Interviewer: How can a nanobody grip a site where oily side chains sit among charged ones, without burying a charge that has no partner? The target is a DUF1398 family protein from Flavobacterium muglaense.

Target sequence: MFTLEQIKQAYDKVKTETDFTIYINELIALGIKGYDSMVADGRVVYYSNTDYEVSTDKKYDLLAIAPTANKERFIEYLVMHEGGQSDYFTFCEQAAQCGIYKWRIDITEMTCTYITKDGDALIIEKIN

Starting nanobody: EVQLVESGGGLVQAGGSLRLSCVASGITLSNKGMAWYRQPPGNERDWVATIIRDSTIEADSVKGRFTVSRDNAKNTLYLQMNSLEPEDTATYYCWDFYDKIWGQGTLVTVSS

Co-folded model of the target and the binder:
């Protein structure tokens, strides 16, 4: 069973964005299939091929998630965030306003999927 | 000075194909978020497709028919348009999210 401490140790090995493959390989070695970033409170839930999972603590007070998704506006926020124009909390506020419930990193598929409250995959992004 | 120049528009029959180009100068397109928009005659500008790094996202109305790509060596963004319909008639623009720069546009007319 993997632990939050082991995940942190794997993360600490990553010094730049070019080391992301190293991080992914460490997560694979721990048996991690992916992780969900929860928009409402900032928890990150790491999961495996079994029913085992581990969650971080919440990072902020509950954000209200809009009942209706706004894909075009979310894409604008996403592009700006990936370009370094917003911090993590601001991006989470923007995602909540656009109806994003969570985003899922799938290590097997190497994708990041932005998911609405209804479970719809609004945007699927390849990760390198 | 940052410039975006679209080309490749023209008249095409329904069911046909076109490839639009957007050549950038003053910036490097690689790994930047870029988009295609279109403005139908007498209407507001509509989002068509976005490329973020190696990922693409398309509006539902063009999904499966339009493909966005880029050639980093030529600093050029492309929009491959297949199975064109009269409703695709518009001036097509490329968009730089960062510099907030539009190109001049290229007109696509799809006849029935």
């Amino acid at each position: 069973m993997f632990t939050l401490e082991q995940i942190k140790q794997a993360y600490d090995k990553v010094k730049t964005e070019t080391d992301f493959t190293i991080y992914i390989n460490e997560l694979i070695a721990l048996g991690i299939k992916g992780y969900d970033s929860m928009v409402a409170d900032g928890r990150v839930v790491y999961y495996s091929n079994t029913d085992y999972e581990v969650s971080t603590d919440k990072k902020y007070d509950l954000l209200a998630i809009a009942p209706t998704a706004n894909k075009e506006r979310f894409i604008e926020y996403l592009v700006m965030h990936e370009g370094g124009q917003s911090d993590y909390f601001t991006f989470c506020e923007q995602a909540a306003q656009c109806g994003i419930y969570k985003w899922r990193i799938d290590i097997t598929e190497m994708t990041c999927t932005y998911i609405t409250k209804d479970g719809d995959a609004l945007i699927i992004e390849k990760i390198n | 000075e940052v410039q975006l120049v679209e080309s490749g528009g023209g008249l095409v029959q329904a069911g046909g194909s076109l490839r639009l180009s957007c050549v950038a100068s003053g910036i490097t397109l690689s790994n930047k978020g870029m988009a295609w928009y279109r403005q139908p005659p007498g209407n507001e500008r509509d989002w068509v497709a976005t490329i973020i790094r190696d990922s693409t996202i398309e509006a539902d109305s063009v999904k499966g028919r339009f493909t966005v790509s880029r050639d980093n060596a030529k600093n050029t963004l492309y929009l491959q348009m297949n199975s064109l319909e009269p409703e695709d008639t518009a001036t097509y623009y490329c968009w730089d999210f960062y510099d907030k720069i539009w190109g001049q546009g290229t007109l696509v007319t799809v006849s029935s």

Designer: The structures and binding effects here all come from prediction, with no laboratory measurement. Numbering runs sequentially along each chain, without an antibody scheme.

The site combines a helix with a nearby strand. At the start, the binder's framework Trp47 and CDR2 residues Thr50 and Ile57 gather around the target's helical Ile75. CDR2 also reaches the strand, while CDR3 lies against the helix.

Interviewer: The first trial swaps the binder's Phe97 to Val, in CDR3. Which way does predicted binding move?

Designer: Downward. The ring rests on the target's Glu76 and Val79, whereas valine touches Val79 and Met80. The shorter side chain probably covers this stretch of helix less well.

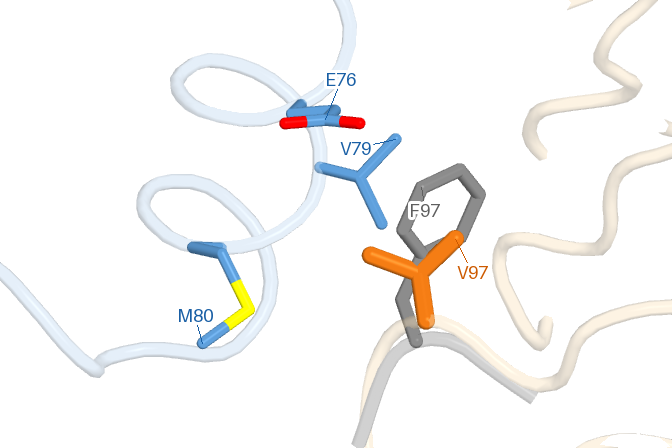
Phe97 to Val, with the old side chain gray, the new one orange, and target residues Glu76, Val79 and Met80 blue. Dashes in these pictures mark polar contacts in a single prediction; the text goes by what most predictions agree on, which may be fewer bonds.

Interviewer: Does Arg53 to Phe, in CDR2, reduce predicted binding?

Designer: Yes, sharply. Arginine only grazes the target's Glu17 and Glu82, and the phenylalanine variant has no reliable pose. A positive charge may suit these acidic neighbours even without close packing.

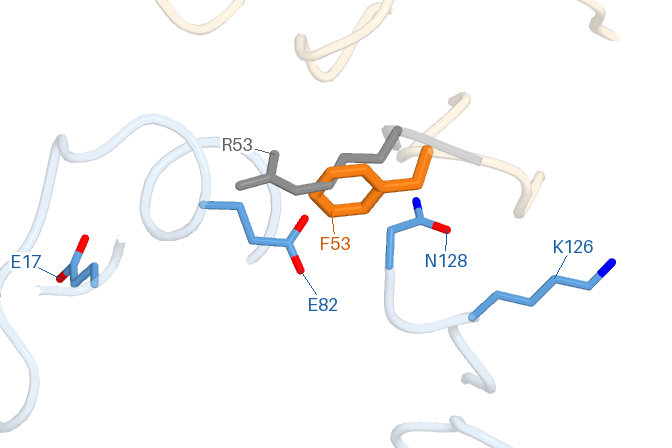
Arg53 to Phe, with target residues Glu17, Glu82, Lys126 and Asn128.

Interviewer: Is the Ser55 to Trp version, also in CDR2, expected to bind better than the best design so far?

Designer: No, it is predicted to be poorer. Serine sits against the target's Glu125 and hydrogen-bonds to the backbone of Lys126. Tryptophan leaves the placement uncertain, perhaps because it is too bulky beside the strand.

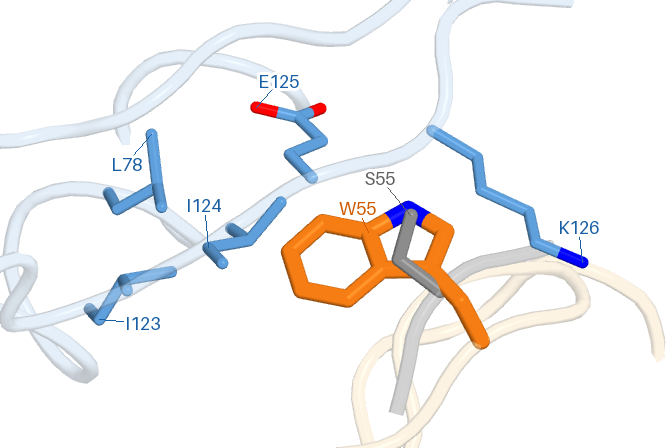
Ser55 to Trp, with target residues Leu78, Ile123, Ile124, Glu125 and Lys126.

Interviewer: Where does Ile52 to Leu, in CDR2, take predicted binding?

Designer: Upward, and this becomes the best design so far. Leucine keeps isoleucine's contacts with the target's Leu78 and Val79 and adds Glu82, although the binder's Ser55 loses its bond to the target's Lys126. Branching farther from the backbone may fit the helix better.

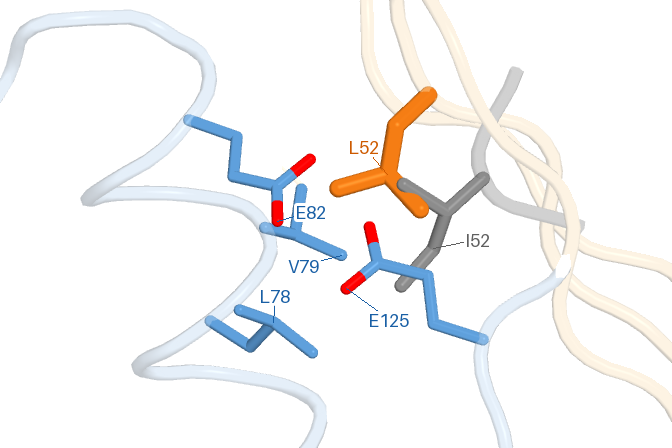
Ile52 to Leu, with target residues Leu78, Val79, Glu82 and Glu125.

Interviewer: Does Met34 to Leu, in CDR1, weaken binding in the model?

Designer: No, it strengthens it, so Leu34 is carried forward with Leu52. Neither side chain touches the target consistently, though the binder's Trp47 now leans on the target's Lys71. The effect may be indirect, through the nanobody's internal packing.

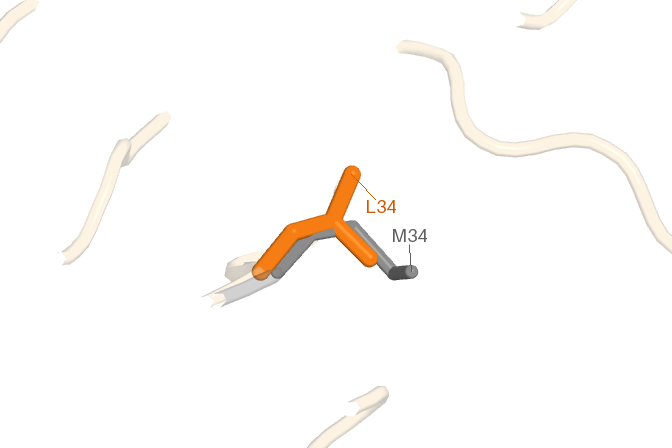
Met34 to Leu, with no target residue near enough to draw.

Interviewer: Would Leu52 to Asn make a better binder?

Designer: No, a far poorer one by prediction. In the best design so far, leucine lies against the target's Val79 and Glu82; with asparagine, no dependable pose emerges. The two are similar in size, so polarity beside the oily valine is the likely problem.

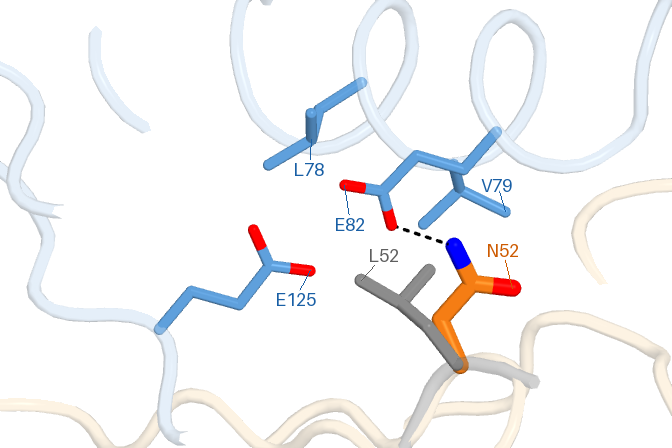
Leu52 to Asn, with target residues Leu78, Val79, Glu82 and Glu125.

Interviewer: Which direction does computed binding take with Leu52 to Tyr?

Designer: Steeply downward. Leucine's fit against the target's Val79 and Glu82 gives way to an unresolved placement. A broad, rigid ring may be more than this space can hold.

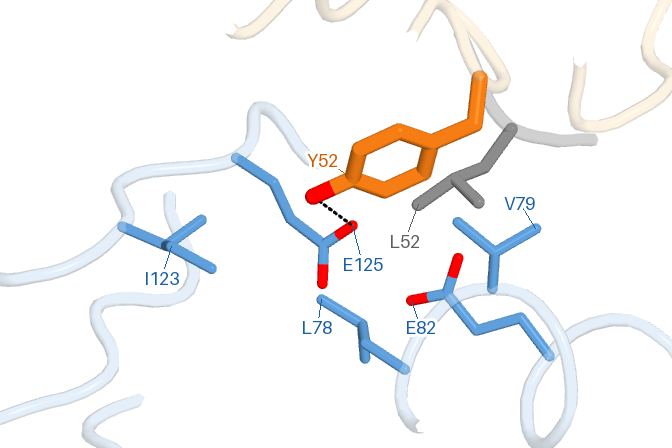
Leu52 to Tyr, with target residues Leu78, Val79, Glu82, Ile123 and Glu125.

Interviewer: Does Leu52 to Ile, with Leu34 now present, reduce predicted binding?

Designer: Yes, greatly. Isoleucine still meets the target's Val79 and Glu82 and adds Leu78, so local contacts do not explain the drop. Other contacts shift: the binder's Ser55 regains its bond to the target's Lys126, but Arg53 loses a salt bridge to the target's Glu17, and Asp54 a backbone bond to the target's Asn128. Branching near the backbone may reposition CDR2.

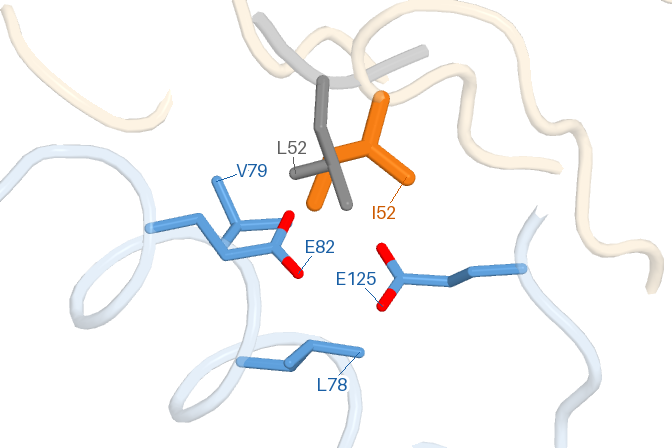
Leu52 to Ile, with target residues Leu78, Val79, Glu82 and Glu125.

Interviewer: Is the Leu52 to Met version a better binder?

Designer: No, they are on par in the prediction, and leucine stays. Methionine reaches the target's Leu78 and Glu125 as well as Val79 and Glu82, while the binder's Arg53 loses its salt bridge. A flexible, oily chain seems acceptable here, but extra contacts bring no net gain.

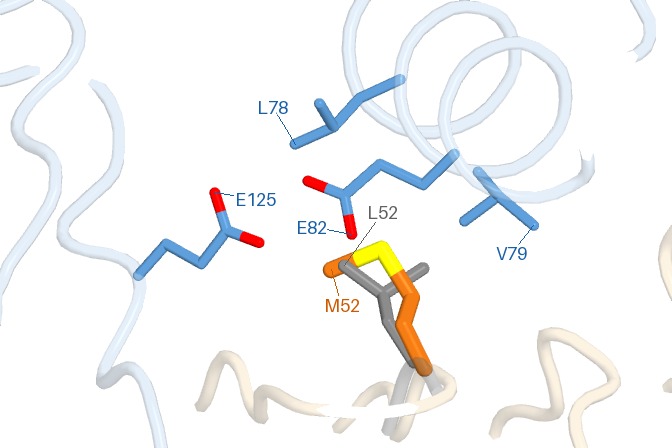
Leu52 to Met, with target residues Leu78, Val79, Glu82 and Glu125.

Interviewer: How does modelled binding respond to Thr56 to Ile, in CDR2?

Designer: It falls. Threonine's backbone hydrogen-bonds to the backbone of the target's Lys126, while isoleucine makes no lasting contact. The binder's Asp54 also loses its backbone pairing with the target's Asn128, and Ser55 its bond to the target's Glu125. A side chain can apparently disturb bonds that the main chain makes.

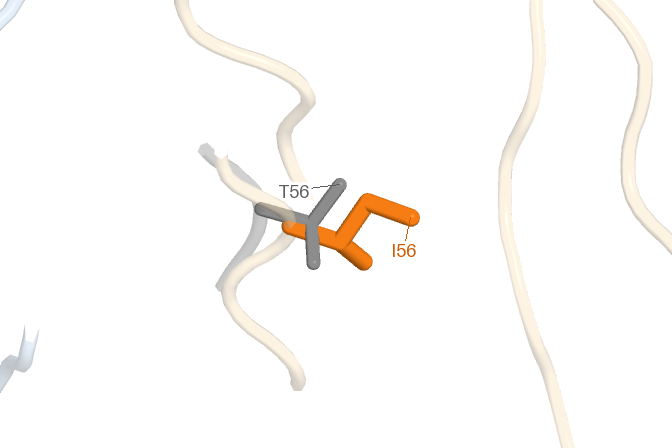
Thr56 to Ile, with the old binder laid onto the new pose and no target residue close enough to draw.

Interviewer: Does Ser55 to Asp cost any binding?

Designer: Yes, the predicted loss is large. Serine now hydrogen-bonds to the target's Glu125, and the aspartate variant cannot be placed with confidence. It trades a small hydrogen-bond donor for a larger, negative group, which that glutamate would probably repel.

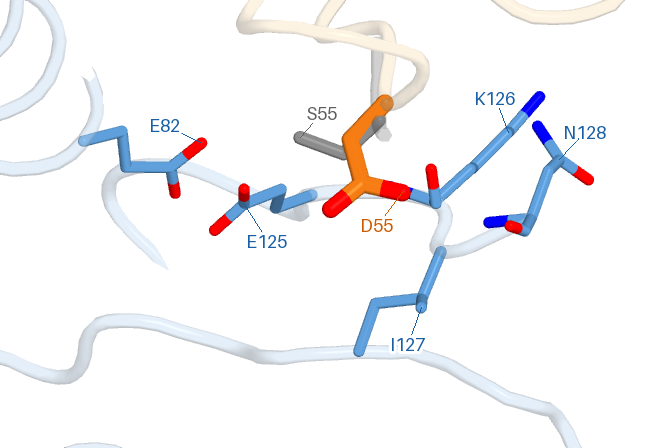
Ser55 to Asp, with the variant laid onto the earlier design's pose, beside target residues Glu82, Glu125, Lys126, Ile127 and Asn128.

Interviewer: Does Gly33 to Glu, in CDR1, outdo the best design so far?

Designer: No, it is predicted to bind far more poorly. Glycine just brushes the target's Val79, and glutamate presses against it. In CDR3, the binder's Phe97 loses the target's Glu76, and Tyr98 loses the target's Val79. The new side chain may crowd the helix while putting charge on an oily surface.

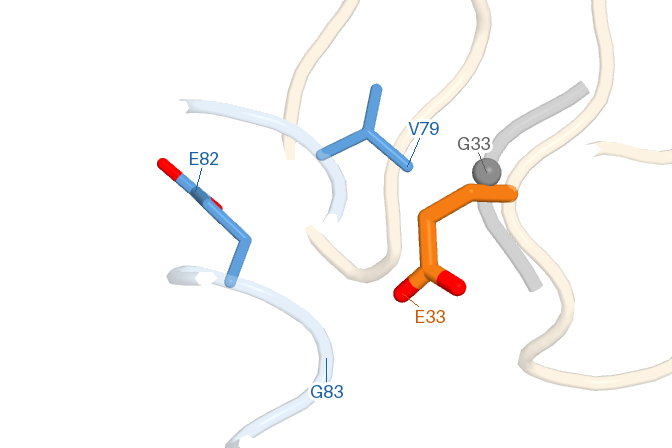
Gly33 to Glu, with target residues Val79, Glu82 and Gly83.

Interviewer: Which way does predicted binding go with Phe97 to Tyr?

Designer: Upward, so Tyr97 joins the best design so far. The ring keeps the target's Glu76 and Val79 and gives up Ile75, which the binder's Thr50 picks up. The Arg53 salt bridge also disappears, so that bridge is not essential. A hydroxyl may suit this partly polar surface, but no new hydrogen bond appears to explain the gain.

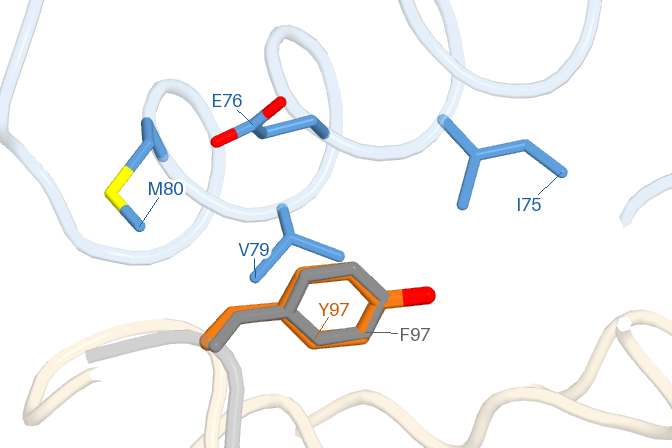
Phe97 to Tyr, with target residues Ile75, Glu76, Val79 and Met80.

Interviewer: Does Leu52 to Asp reduce computed binding?

Designer: Yes, severely. Leucine here covers the target's Leu78, Val79 and Glu82, while aspartate yields no trustworthy pose. It would bring a negative charge against both oily residues and an acid, probably a double mismatch.

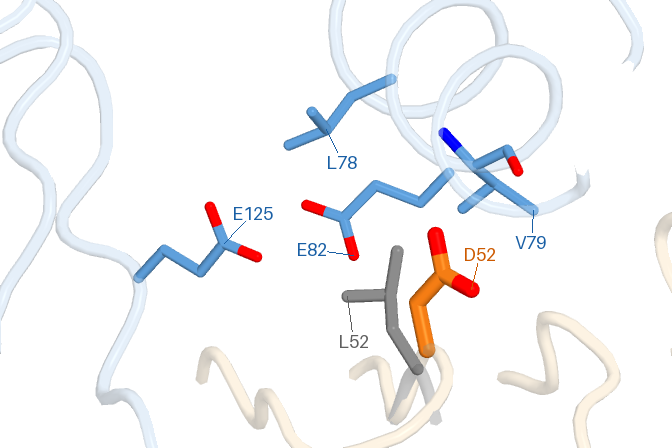
Leu52 to Asp, with the variant laid onto the earlier design's pose, beside target residues Leu78, Val79, Glu82 and Glu125.

Interviewer: Is the Tyr98 to Asp version, in CDR3, the stronger binder?

Designer: No, the two are predicted to be about level, and tyrosine stays. Tyrosine lies over the target's Val79, Met80 and Gly83 and hydrogen-bonds to the Val79 backbone. Aspartate merely skims the target's Gln85. The contacts do not explain why losing so much costs so little.

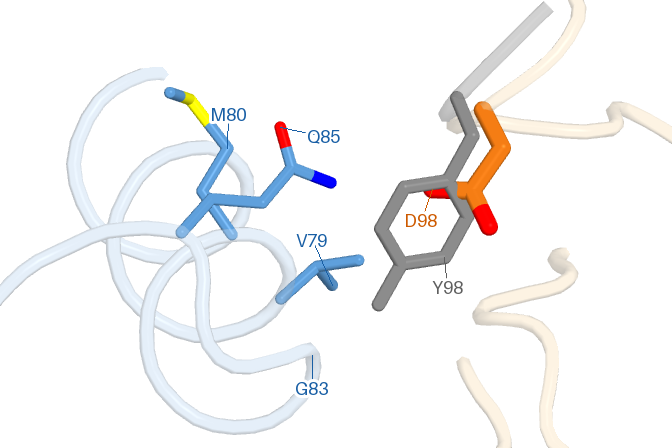
Tyr98 to Asp, with target residues Val79, Met80, Gly83 and Gln85.

Interviewer: Where does Ser55 to His send predicted binding?

Designer: Far downward. Histidine retains serine's hydrogen bond and packing with the target's Glu125. However, the binder's Leu52 slips off the target's Leu78 and Glu82, and Asp54 loses its backbone bond to the target's Asn128. As with tryptophan and aspartate, exceeding serine's size may unseat the loop.

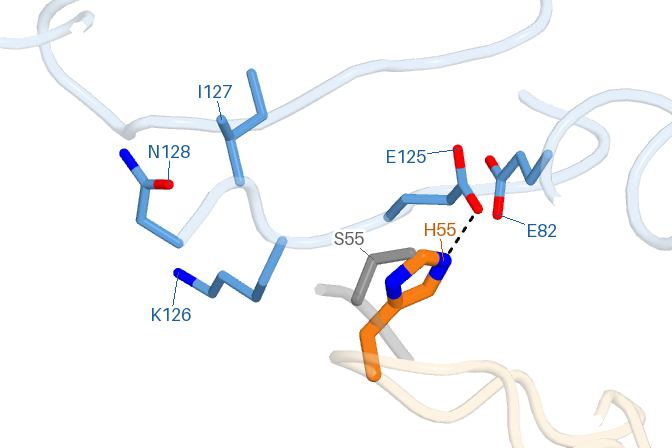
Ser55 to His, with target residues Glu82, Glu125, Lys126, Ile127 and Asn128.

Interviewer: Does Gly33 to Asp lower binding?

Designer: Yes, heavily, according to the prediction. Glycine's light touch on the target's Val79 is replaced by no convincing pose at all. Both replacements tried here add bulk and negative charge, so either property could be responsible.

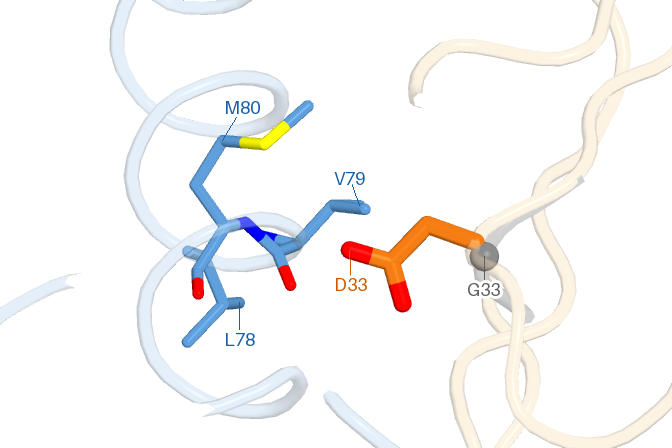
Gly33 to Asp, with the variant laid onto the earlier design's pose, beside target residues Leu78, Val79 and Met80.

Interviewer: Which design is best overall?

Designer: The one combining Met34 to Leu, Ile52 to Leu and Phe97 to Tyr. It is predicted to bind far better than the start, with moderate confidence in the interface.

Final nanobody: EVQLVESGGGLVQAGGSLRLSCVASGITLSNKGLAWYRQPPGNERDWVATILRDSTIEADSVKGRFTVSRDNAKNTLYLQMNSLEPEDTATYYCWDYYDKIWGQGTLVTVSS

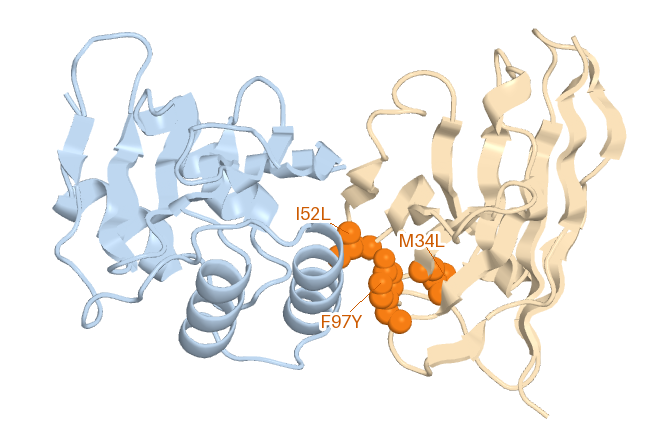
The whole final complex, with the target pale blue, the binder pale orange, and side chains that differ from the start as orange spheres.

Interviewer: What does this target want from a binder?

Designer: The predictions favor oily cover for its helix and polar pairing along its strand. On the helix, the binder's Trp47 and Thr50 cover the target's Ile75. Binder position 52 suits leucine or methionine against the target's Leu78, Val79 and Glu82. Position 97 suits an aromatic ring, preferably tyrosine, over the target's Glu76 and Val79.

Along the strand, the predictions favor a small Ser55 bonded to the target's Glu125, with the binder's Asp54 and Thr56 pairing backbones with the target's Asn128 and Lys126. The binder's Ile57 rests on the target's Ile123, and its Glu58 and Lys100 form salt bridges to the target's Lys126 and Glu76, though none of these is varied.

Elsewhere in the binder, they favor Gly33, Leu34 and Arg53, while position 98 tolerates aspartate. They disfavor acids at 33, polar, aromatic or beta-branched residues at 52, phenylalanine at 53, isoleucine at 56, valine at 97, and side chains larger than serine at 55.